Mutations in a nanobody designed against PyrR

The target is the bifunctional protein PyrR from Actinomycetota.

Target sequence: MEEKIVLDSEDLWRTLVRIAHEIVEKNAGSEIAVVGIHRRGAVLAARLKDLVSELVSAPVPLGDVDISFYRDDASTHTQPVVHASHIDFPVAGRTIVLVDDVLYTGRTVRAGIEALFDYGRPDRIQLAVLADRGHRELPFRPDYVGKNFPTAREERVNVRVEELDGVDEVTISQPQEGARSAPVQDRRDADRDNPSAGLEAPRG

Starting nanobody, numbered sequentially along the chain: EVQLVESGGGVVQPGGSLRLSCVASRINLSNSIVAWYRQTPGNQRDWLATIFANGSAYYADSVKGRFTVSRDNAKNTVYLQMNSLRPEDTALYYCRDRSNSYWGQGTLVTVSS

Backbone model:
Amino acid sequence: MEEKIVLDSEDLWRTLVRIAHEIVEKNAGSEIAVVGIHRRGAVLAARLKDLVSELVSAPVPLGDVDISFYRDDASTHTQPVVHASHIDFPVAGRTIVLVDDVLYTGRTVRAGIEALFDYGRPDRIQLAVLADRGHRELPFRPDYVGKNFPTAREERVNVRVEELDGVDEVTISQPQEGARSAPVQDRRDADRDNPSAGLEAPRG
Amino acid sequence: EVQLVESGGGVVQPGGSLRLSCVASRINLSNSIVAWYRQTPGNQRDWLATIFANGSAYYADSVKGRFTVSRDNAKNTVYLQMNSLRPEDTALYYCRDRSNSYWGQGTLVTVSS
């Protein structure tokens, strides 16, 4: 089998519930907001916000950031693709839980933090990721992790969410040798060479 | 109480168009991720389209180019415009507010001659 399911829909749901409880426990007495990094991070953030809001019996603000302008994707086009972040609450005085689907080198997280700072200076930023596959190139450690997947650089961690993919799951796939053009896992990691969708290293 | 209500379903001939509405009460959809699904008898619900709070929209391959999701925050409503309808689009259509975990009751669309 080319692709292996490592979290099914029930596992993913239970993981998010656990993370929500950890968020509440760690931030007792603080005002929390949840901000997701587009695309799948924004979906996971919405789910986490709902779970946290239920646990604290109070509204929790939800925002999202699009990091297209904070990465070099626009340098290959005559017109940049304009994406809008959506944060309609004050970030000052809050702990922001920044949410992404996969943590790899940390470059997406850096871009997400940079995008968030355009809206103000929160008291604290915490990081939540569903999957941590290692291979950090920046000094980021998540505050909340769904599961650690120690993967080879050529492997791909695929997070799928019902709202975009029609199914909730996390899989690990192997790249096929001799594949024509190896797609990158996230185009926002374009400062690496062009591996398959699961490969983000510049060397492949 | 919080409710999502779908409307706009009905019977239409192949090649026709319908616009579905998802109207919320007691919650504000302007900050919500809202998704559309459909379900045929004996099958699981299929995801069709999602619209984010910032207006970005995403589509399943089966409907891309034919369906358009949009929002009107002044009316607290999300729409699904369905064009070039086919008999296989016959289904019960649901909206879901993913940011607050609410489902609508569904509206039936039948595409037949």
């Amino acid at each position: 089998m080319e692709e292996k399911i490592v979290l099914d829909s029930e596992d993913l749901w239970r993981t998010l519930v656990r993370i929500a409880h950890e968020i509440v426990e760690k931030n007792a007495g603080s005002e929390i907001a949840v901000v997701g990094i587009h695309r799948r991070g924004a979906v996971l953030a919405a789910r986490l916000k709902d779970l946290v809001s239920e646990l604290v019996s109070a509204p929790v603000p939800l925002g999202d950031v699009d990091i297209s302008f904070y990465r070099d994707d626009a340098s290959t086009h005559t017109q940049p693709v304009v994406h809008a972040s959506h944060i309609d609450f004050p970030v000052a005085g809050r702990t922001i839980v920044l949410v992404d689907d996969v943590l790899y080198t940390g470059r997406t997280v850096r871009a997400g933090i940079e995008a968030l700072f355009d809206y103000g200076r929160p008291d604290r930023i915490q990081l939540a990721v569903l999957a941590d596959r290692g291979h950090r190139e920046l000094p980021f450690r998540p505050d909340y992790v769904g599961k650690n997947f120690p993967t080879a650089r050529e492997e791909r961690v695929n997070v799928r969410v019902e709202e975009l993919d029609g199914v909730d799951e996390v899989t690990i796939s192997q790249p096929q040798e001799g594949a024509r053009s190896a797609p990158v896992q996230d185009r926002r990691d374009a400062d690496r060479d062009n591996p398959s969708a699961g490969l983000e290293a510049p060397r492949g | 109480e919080v409710q999502l209500v779908e409307s706009g379903g009905g019977v239409v001939q192949p090649g026709g168009s319908l616009r579905l509405s998802c109207v919320a009460s007691r919650i504000n959809l302007s900050n919500s991720i809202v998704a559309w699904y459909r379900q045929t008898p004996g099958n699981q619900r299929d995801w069709l389209a999602t619209i984010f709070a910032n207006g970005s929209a995403y589509y399943a391959d089966s409907v891309k180019g034919r369906f358009t999701v949009s929002r009107d925050n002044a009316k607290n409503t999300v729409y699904l415009q369905m064009n070039s309808l086919r008999p296989e689009d016959t289904a019960l259509y649901y909206c879901r507010d993913r940011s607050n975990s609410y489902w609508g009751q569904g509206t039936l669309v039948t595409v037949s001659s």

Every structure and outcome described here is computed rather than measured, so all statements about binding are predictions.

Step 1 introduces F52Q, N54H and Y58F into CDR2, and the variant ranks far worse than the starting design. In the start, binder F52 lies against target H38, A42, V43 and L164, N54 hydrogen-bonds to target H38, and Y58 rests on target R39 and L164. The variant has no reliable pose. Putting a polar amide on a largely nonpolar patch is a plausible cause, but the mutations are not separated here.

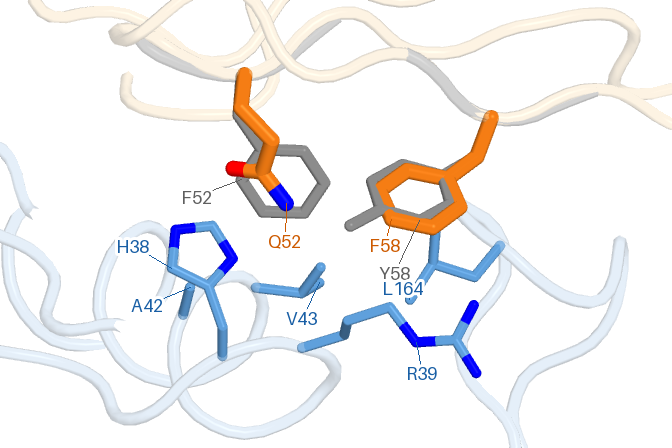
F52Q and Y58F, overlaid on the earlier pose near target H38, R39, A42, V43 and L164, with old side chains gray, new ones orange and target residues blue. Each close-up shows one of several predicted models, with close polar atoms joined by dashes; the description keeps to bonds found in a majority of the models.

Step 2 combines N31L, Y58Q and S99N, and ranks worse than the start. Leucine cannot make the side-chain hydrogen bonds that N31 in CDR1 forms with target H86 and D88, and glutamine lacks the ring of Y58. S99 in CDR3 binds target K49 through its backbone, which asparagine could in principle still do. The variant cannot be placed with confidence, so the actual losses are unknown.

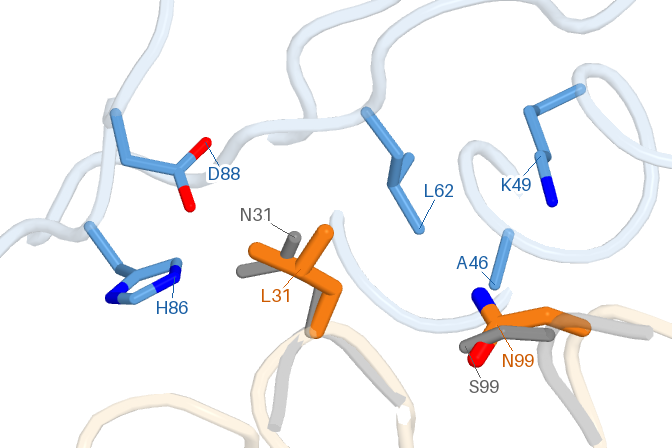
N31L and S99N, overlaid on the earlier pose near target K49, L62, H86 and D88.

With T50D, F52Q and R96M, step 3 ranks far worse, and the start remains the running best. Binder T50 hydrogen-bonds to the backbone of target E163, while R96 in CDR3 forms a salt bridge with target E162. The mutations bring a negative charge toward these glutamates, withdraw a positive one and remove the F52 ring. Any of these could explain why no dependable pose emerges.

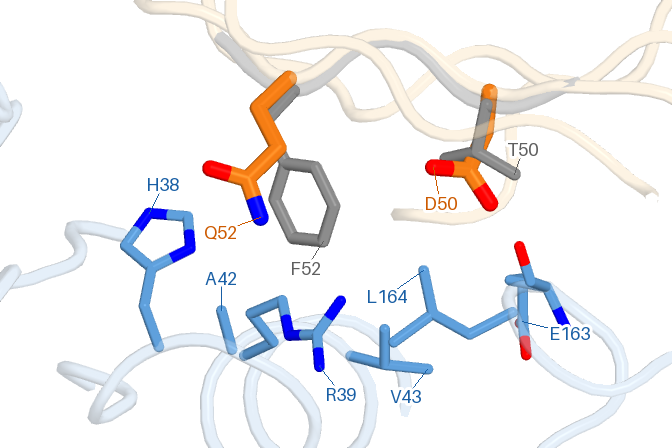
F52Q and T50D, overlaid on the earlier pose near target H38, V43, E163 and L164.

Step 4 changes CDR3 with R98H, S99Q and S101Y. It ranks better and becomes the running best. Binder R98 forms a salt bridge with target E163 but also sits close to the like charge of target R47; H98 instead touches target A46 and hydrogen-bonds to target D50. Q99 lies against D50 in place of the old backbone bond to K49, and Y101 gives up the serine's bond to D50 without finding a steady partner. The pose shifts, bringing binder T50 onto target L164, while binder N31 and N100 lose their bonds to target D88 and K49, respectively. Relief of charge repulsion may help, although no single mutation can be credited.

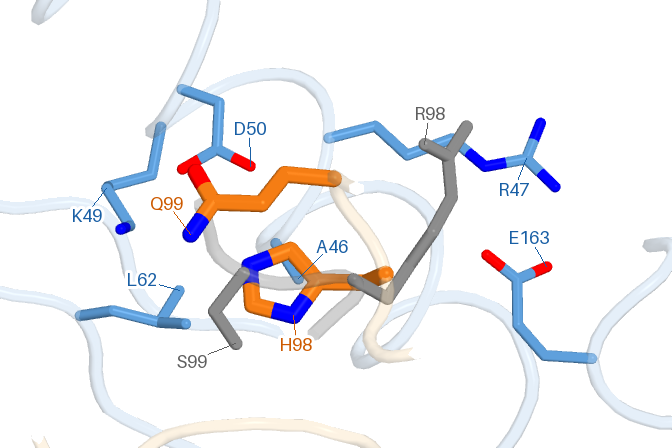
R98H and S99Q with target A46, R47, K49, D50 and E163.

Step 5 applies N54D, S56E and Y101S, and the result ranks far better than the running best, which it replaces. D54 exchanges the asparagine's hydrogen bonds to target H38 and the A84 backbone for a salt bridge with target R39, despite lying near the negative charge of target D66. E56 also pairs with R39, where the serine had no steady contact. The restored S101 regains its bond to target D50. The pose moves again, and framework W47 gains contact with target E162 and G166. Acidic groups around an arginine are a reasonable explanation for the gain, but the reversion at 101 may share in it.

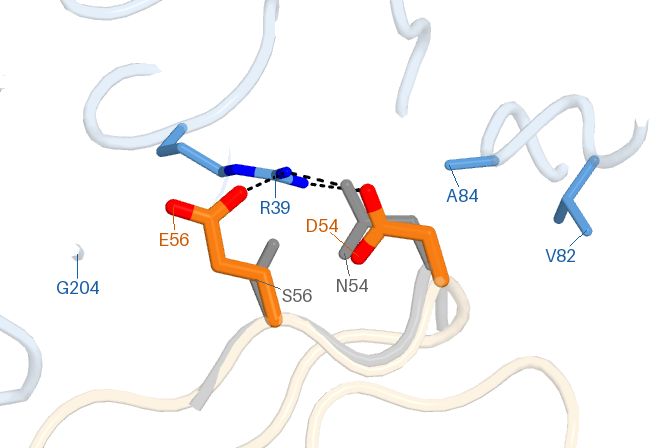
N54D and S56E near target R39, V82 and A84, with the old binder overlaid on the new pose.

In step 6, F52L, Y58F and S101G give a variant that ranks far worse. In the running best, F52 contacts target H38, R39 and L164, Y58 contacts target L164 and G204, and S101 bonds to target D50. Leucine is hydrophobic but lacks a flat aromatic face, and the other mutations each remove a hydroxyl. The pose becomes uncertain, suggesting that these modest changes are not tolerated together.

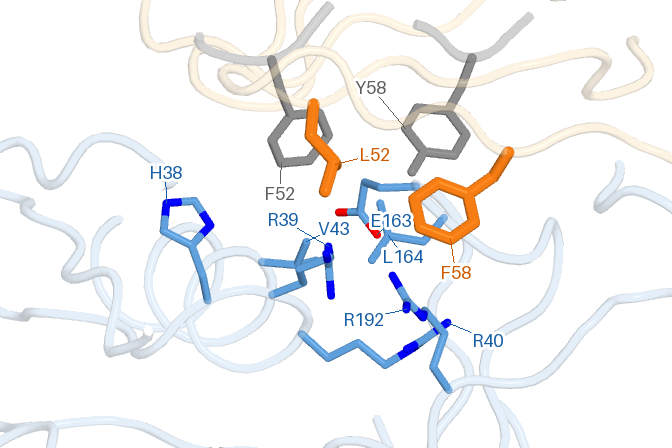
F52L and Y58F with target H38, R39, V43 and L164.

E56Y, Y58N and R96S make up step 7, which ranks far worse than the running best. The mutations remove the charge that pairs E56 with target R39, the Y58 ring on target L164, and an arginine that now only grazes target D50. With no trustworthy pose, there is no evidence that the new tyrosine can stand in for the old one.

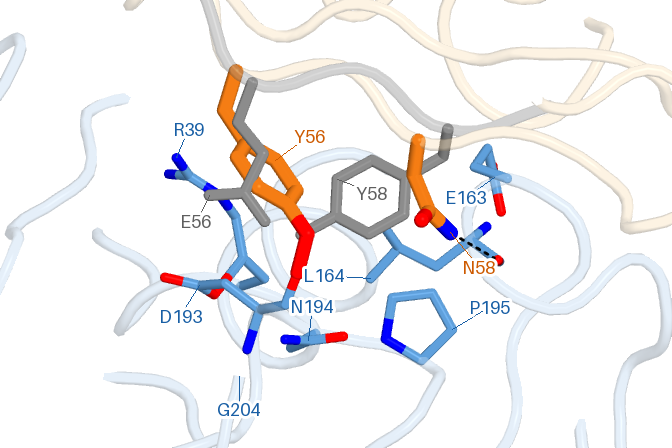
Y58N and E56Y with target R39, E163, L164 and G204.

Step 8 tests Y58F, N100I and S101N and ranks far worse. F58 stays on target L164 but loses G204. I100 has no steady contact, where the asparagine brushed target K49, and N101 touches target D50 without the serine's hydrogen bond. Binder Q99 also loses its backbone bond to K49 and its contact with target L62, although F52 and A53 gain contacts with target V43 and H86. A looser CDR3 may contribute, as may the missing tyrosine hydroxyl.

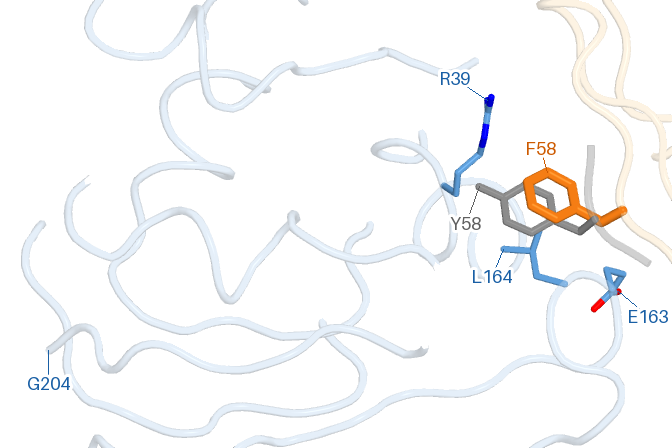
Y58F with target R39, E163, L164 and G204.

The step 9 variant, carrying A57Y, N100Q and S101N, ranks far worse. Binder A57 has no steady target contact and N100 scarcely reaches target K49, so the only clear interaction at stake is the bond from S101 to target D50. The old contacts do little to explain so large a drop, and the new pose is too uncertain to interpret.

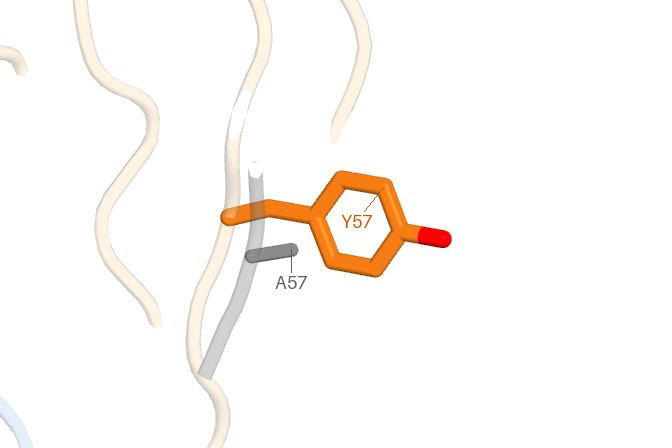
A57Y, with no target residue close enough to be drawn.

Step 10 brings in Y58D, R96E and N100Y; it ranks far worse and yields no convincing pose. Aspartate replaces the ring on target L164, and the charge at binder position 96 is reversed near target D50. Both place negative charge near acidic parts of the target, which could be repulsive. The effect of a bulky tyrosine near target K49 is unresolved.

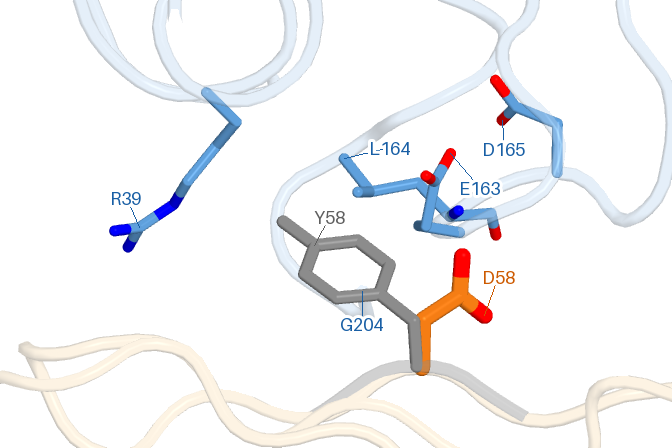
Y58D, overlaid on the earlier pose near target R39, E163, L164 and D165.

Step 11 makes the single mutation E56N, which ranks about the same as the running best and is not carried forward. N56 still lies against target R39 but forms no salt bridge, and binder Y58 gains a hydrogen bond to that arginine. The charge at 56 therefore seems dispensable while D54 is present, perhaps because the new bond compensates.

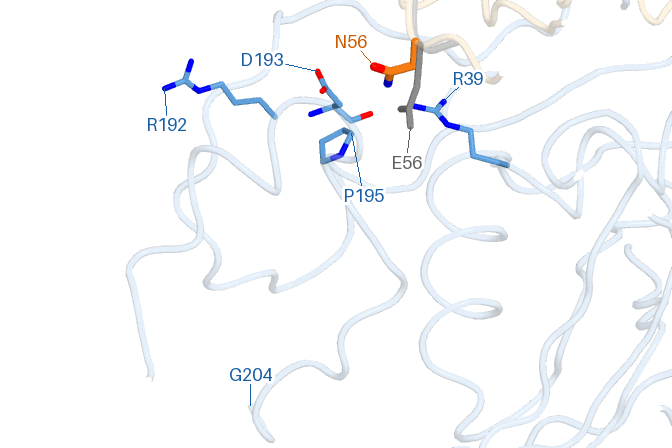
E56N with target R39, R192, D193 and P195.

S101T, in step 12, leaves the ranking essentially unchanged, and serine is retained. Threonine makes only a glancing contact with target D50 in place of the serine's hydrogen bond. That bond appears to add little on its own, so its loss is unlikely to account fully for steps 6, 8 and 9.

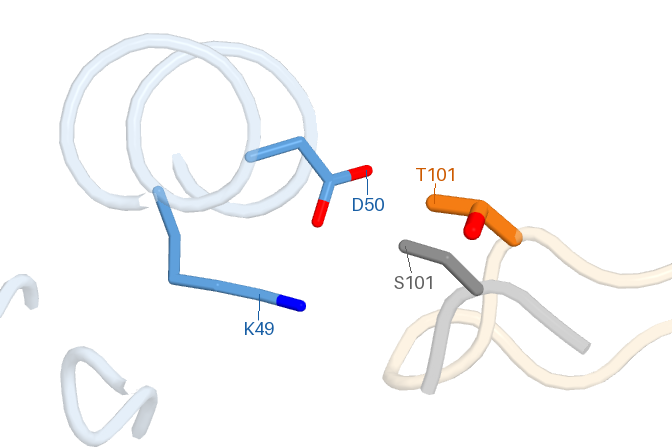
S101T with target K49 and D50.

Step 13 makes F52Q alone, and the design ranks far worse. The ring that lay against target H38, R39 and L164 gives way to a flexible polar side chain, and no reliable pose remains. This isolates F52 as important, probably because its broad nonpolar face fits between those residues. The same mutation could be enough to explain steps 1 and 3.

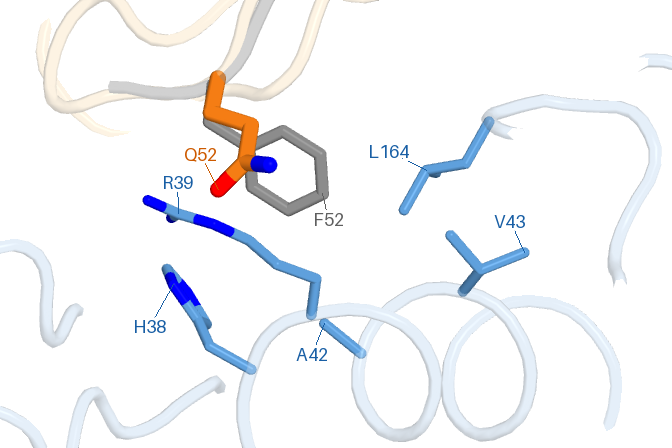
F52Q, overlaid on the earlier pose near target H38, R39, V43 and L164.

In step 14, D54P ranks far worse than the running best. Aspartate pairs with target R39 and touches target A84, whereas proline has no charge and restricts the backbone. The variant cannot be placed confidently. Since uncharged N54 supports a pose in the starting design, distortion of CDR2 may matter in addition to the lost salt bridge.

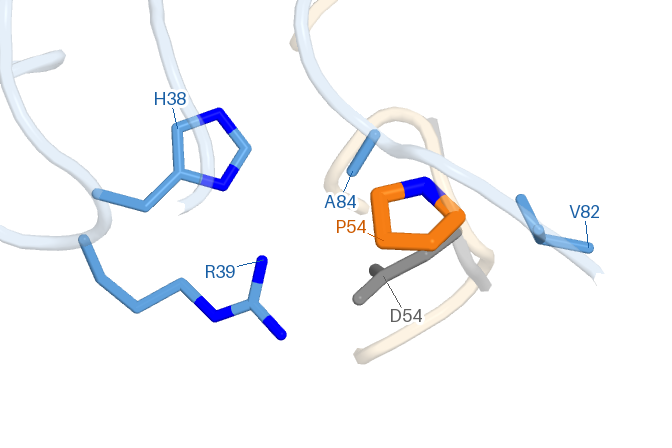
D54P, overlaid on the earlier pose near target H38, R39, V82 and A84.

Step 15 substitutes serine through D54S, E56S and Q99S, and it ranks far worse, without a dependable pose. Neither acidic partner of target R39 remains, and position 99 loses the length with which glutamine reaches target L62. Compared with step 11, this suggests that R39 needs an acidic partner, though the change at 99 confounds that reading.

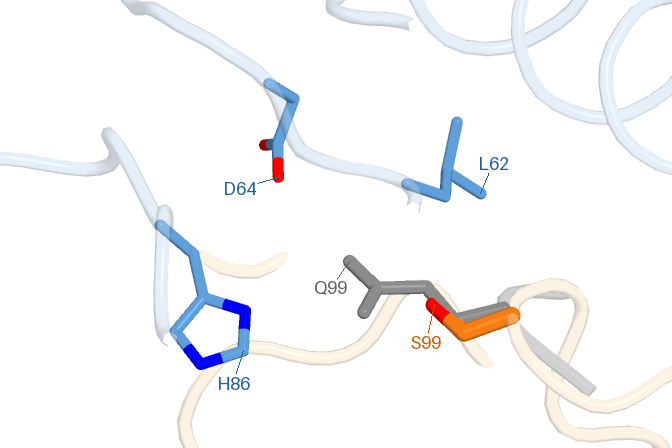
Q99S, overlaid on the earlier pose near target L62, D64 and H86.

Step 16 is Y58S by itself, which ranks far worse. Serine keeps a hydroxyl but is too short to cover target L164 and G204 as tyrosine does, and the pose becomes uncertain. The ring thus appears important. Phenylalanine keeps the ring but features only in poorly ranked combinations, so the tyrosine hydroxyl may matter too.

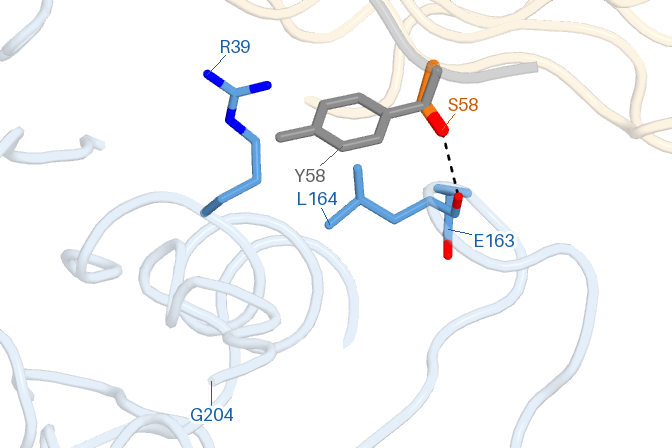
Y58S with target R39, E163, L164 and G204.

With H98V alone, step 17 ranks better and becomes the running best. Histidine makes only marginal contact with target A46 and L62, whereas valine rests against target E163. In the framework, Y37 gains a hydrogen bond and close contact with target E162, and W47 trades its contact with E162 for one with target D165. A compact, uncharged side chain may let the binder settle more closely against this acidic loop.

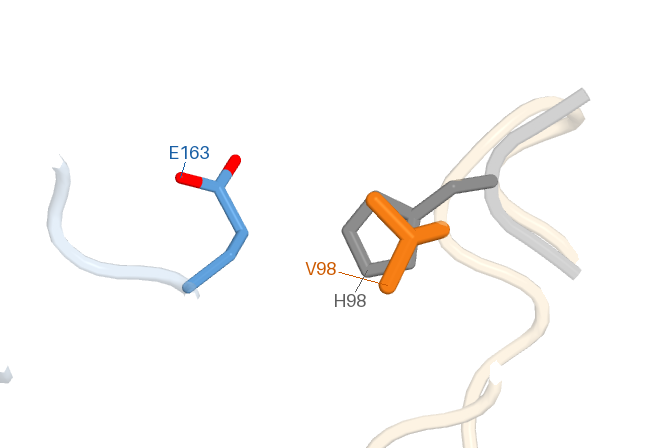
H98V with target E163.

Step 18 combines D54N, V98I and Q99S, and ranks worse than the running best. N54 still touches target A84 but loses the salt bridge to target R39, and I98 contacts target E163 as valine does. S99 keeps the backbone bond to target K49 but loses the glutamine's contact with target L62 and its hydrogen bond to target D64. The pose shifts, with binder N31 bonding to target H86 and I33 meeting target A42. The losses at 54 and 99 are the likelier causes, though neither is isolated.

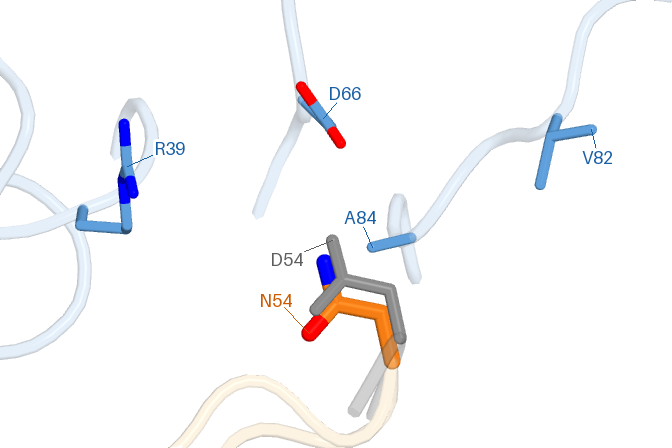
D54N with target R39, D66, V82 and A84.

The best design overall is that of step 17, which differs from the start by N54D, S56E, R98V and S99Q. It ranks far better than the start, and its interface is predicted with confidence.

Final sequence: EVQLVESGGGVVQPGGSLRLSCVASRINLSNSIVAWYRQTPGNQRDWLATIFADGEAYYADSVKGRFTVSRDNAKNTVYLQMNSLRPEDTALYYCRDVQNSYWGQGTLVTVSS

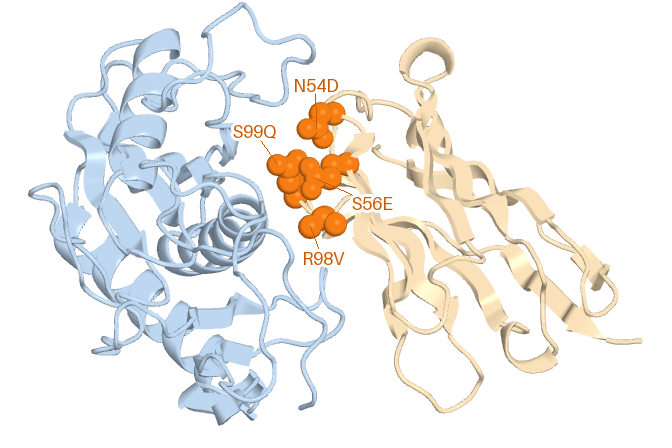
The final complex, with the target pale blue, the binder pale orange and side chains that differ from the start as orange spheres.

Against this target, the predictions favor aromatic residues at binder positions 52 and 58, with phenylalanine against target H38, R39 and L164 and tyrosine on L164. They favor aspartate at 54 to pair with target R39, supported by glutamate or asparagine at 56. The target's acidic loop from E162 to G166 is met by binder Y37, W47, T50 and R96, whose individual importance is untested, and by a compact nonpolar valine at 98. Glutamine at 99 reaches target K49, L62 and D64, while either serine or threonine suits 101, beside target D50. The predictions argue against replacing the rings at 52 or 58 with smaller polar side chains and against proline at 54. Less firmly, because the evidence comes from combined mutations, they also disfavor leaving R39 without an acidic partner and adding negative charge at binder positions 50, 58 or 96.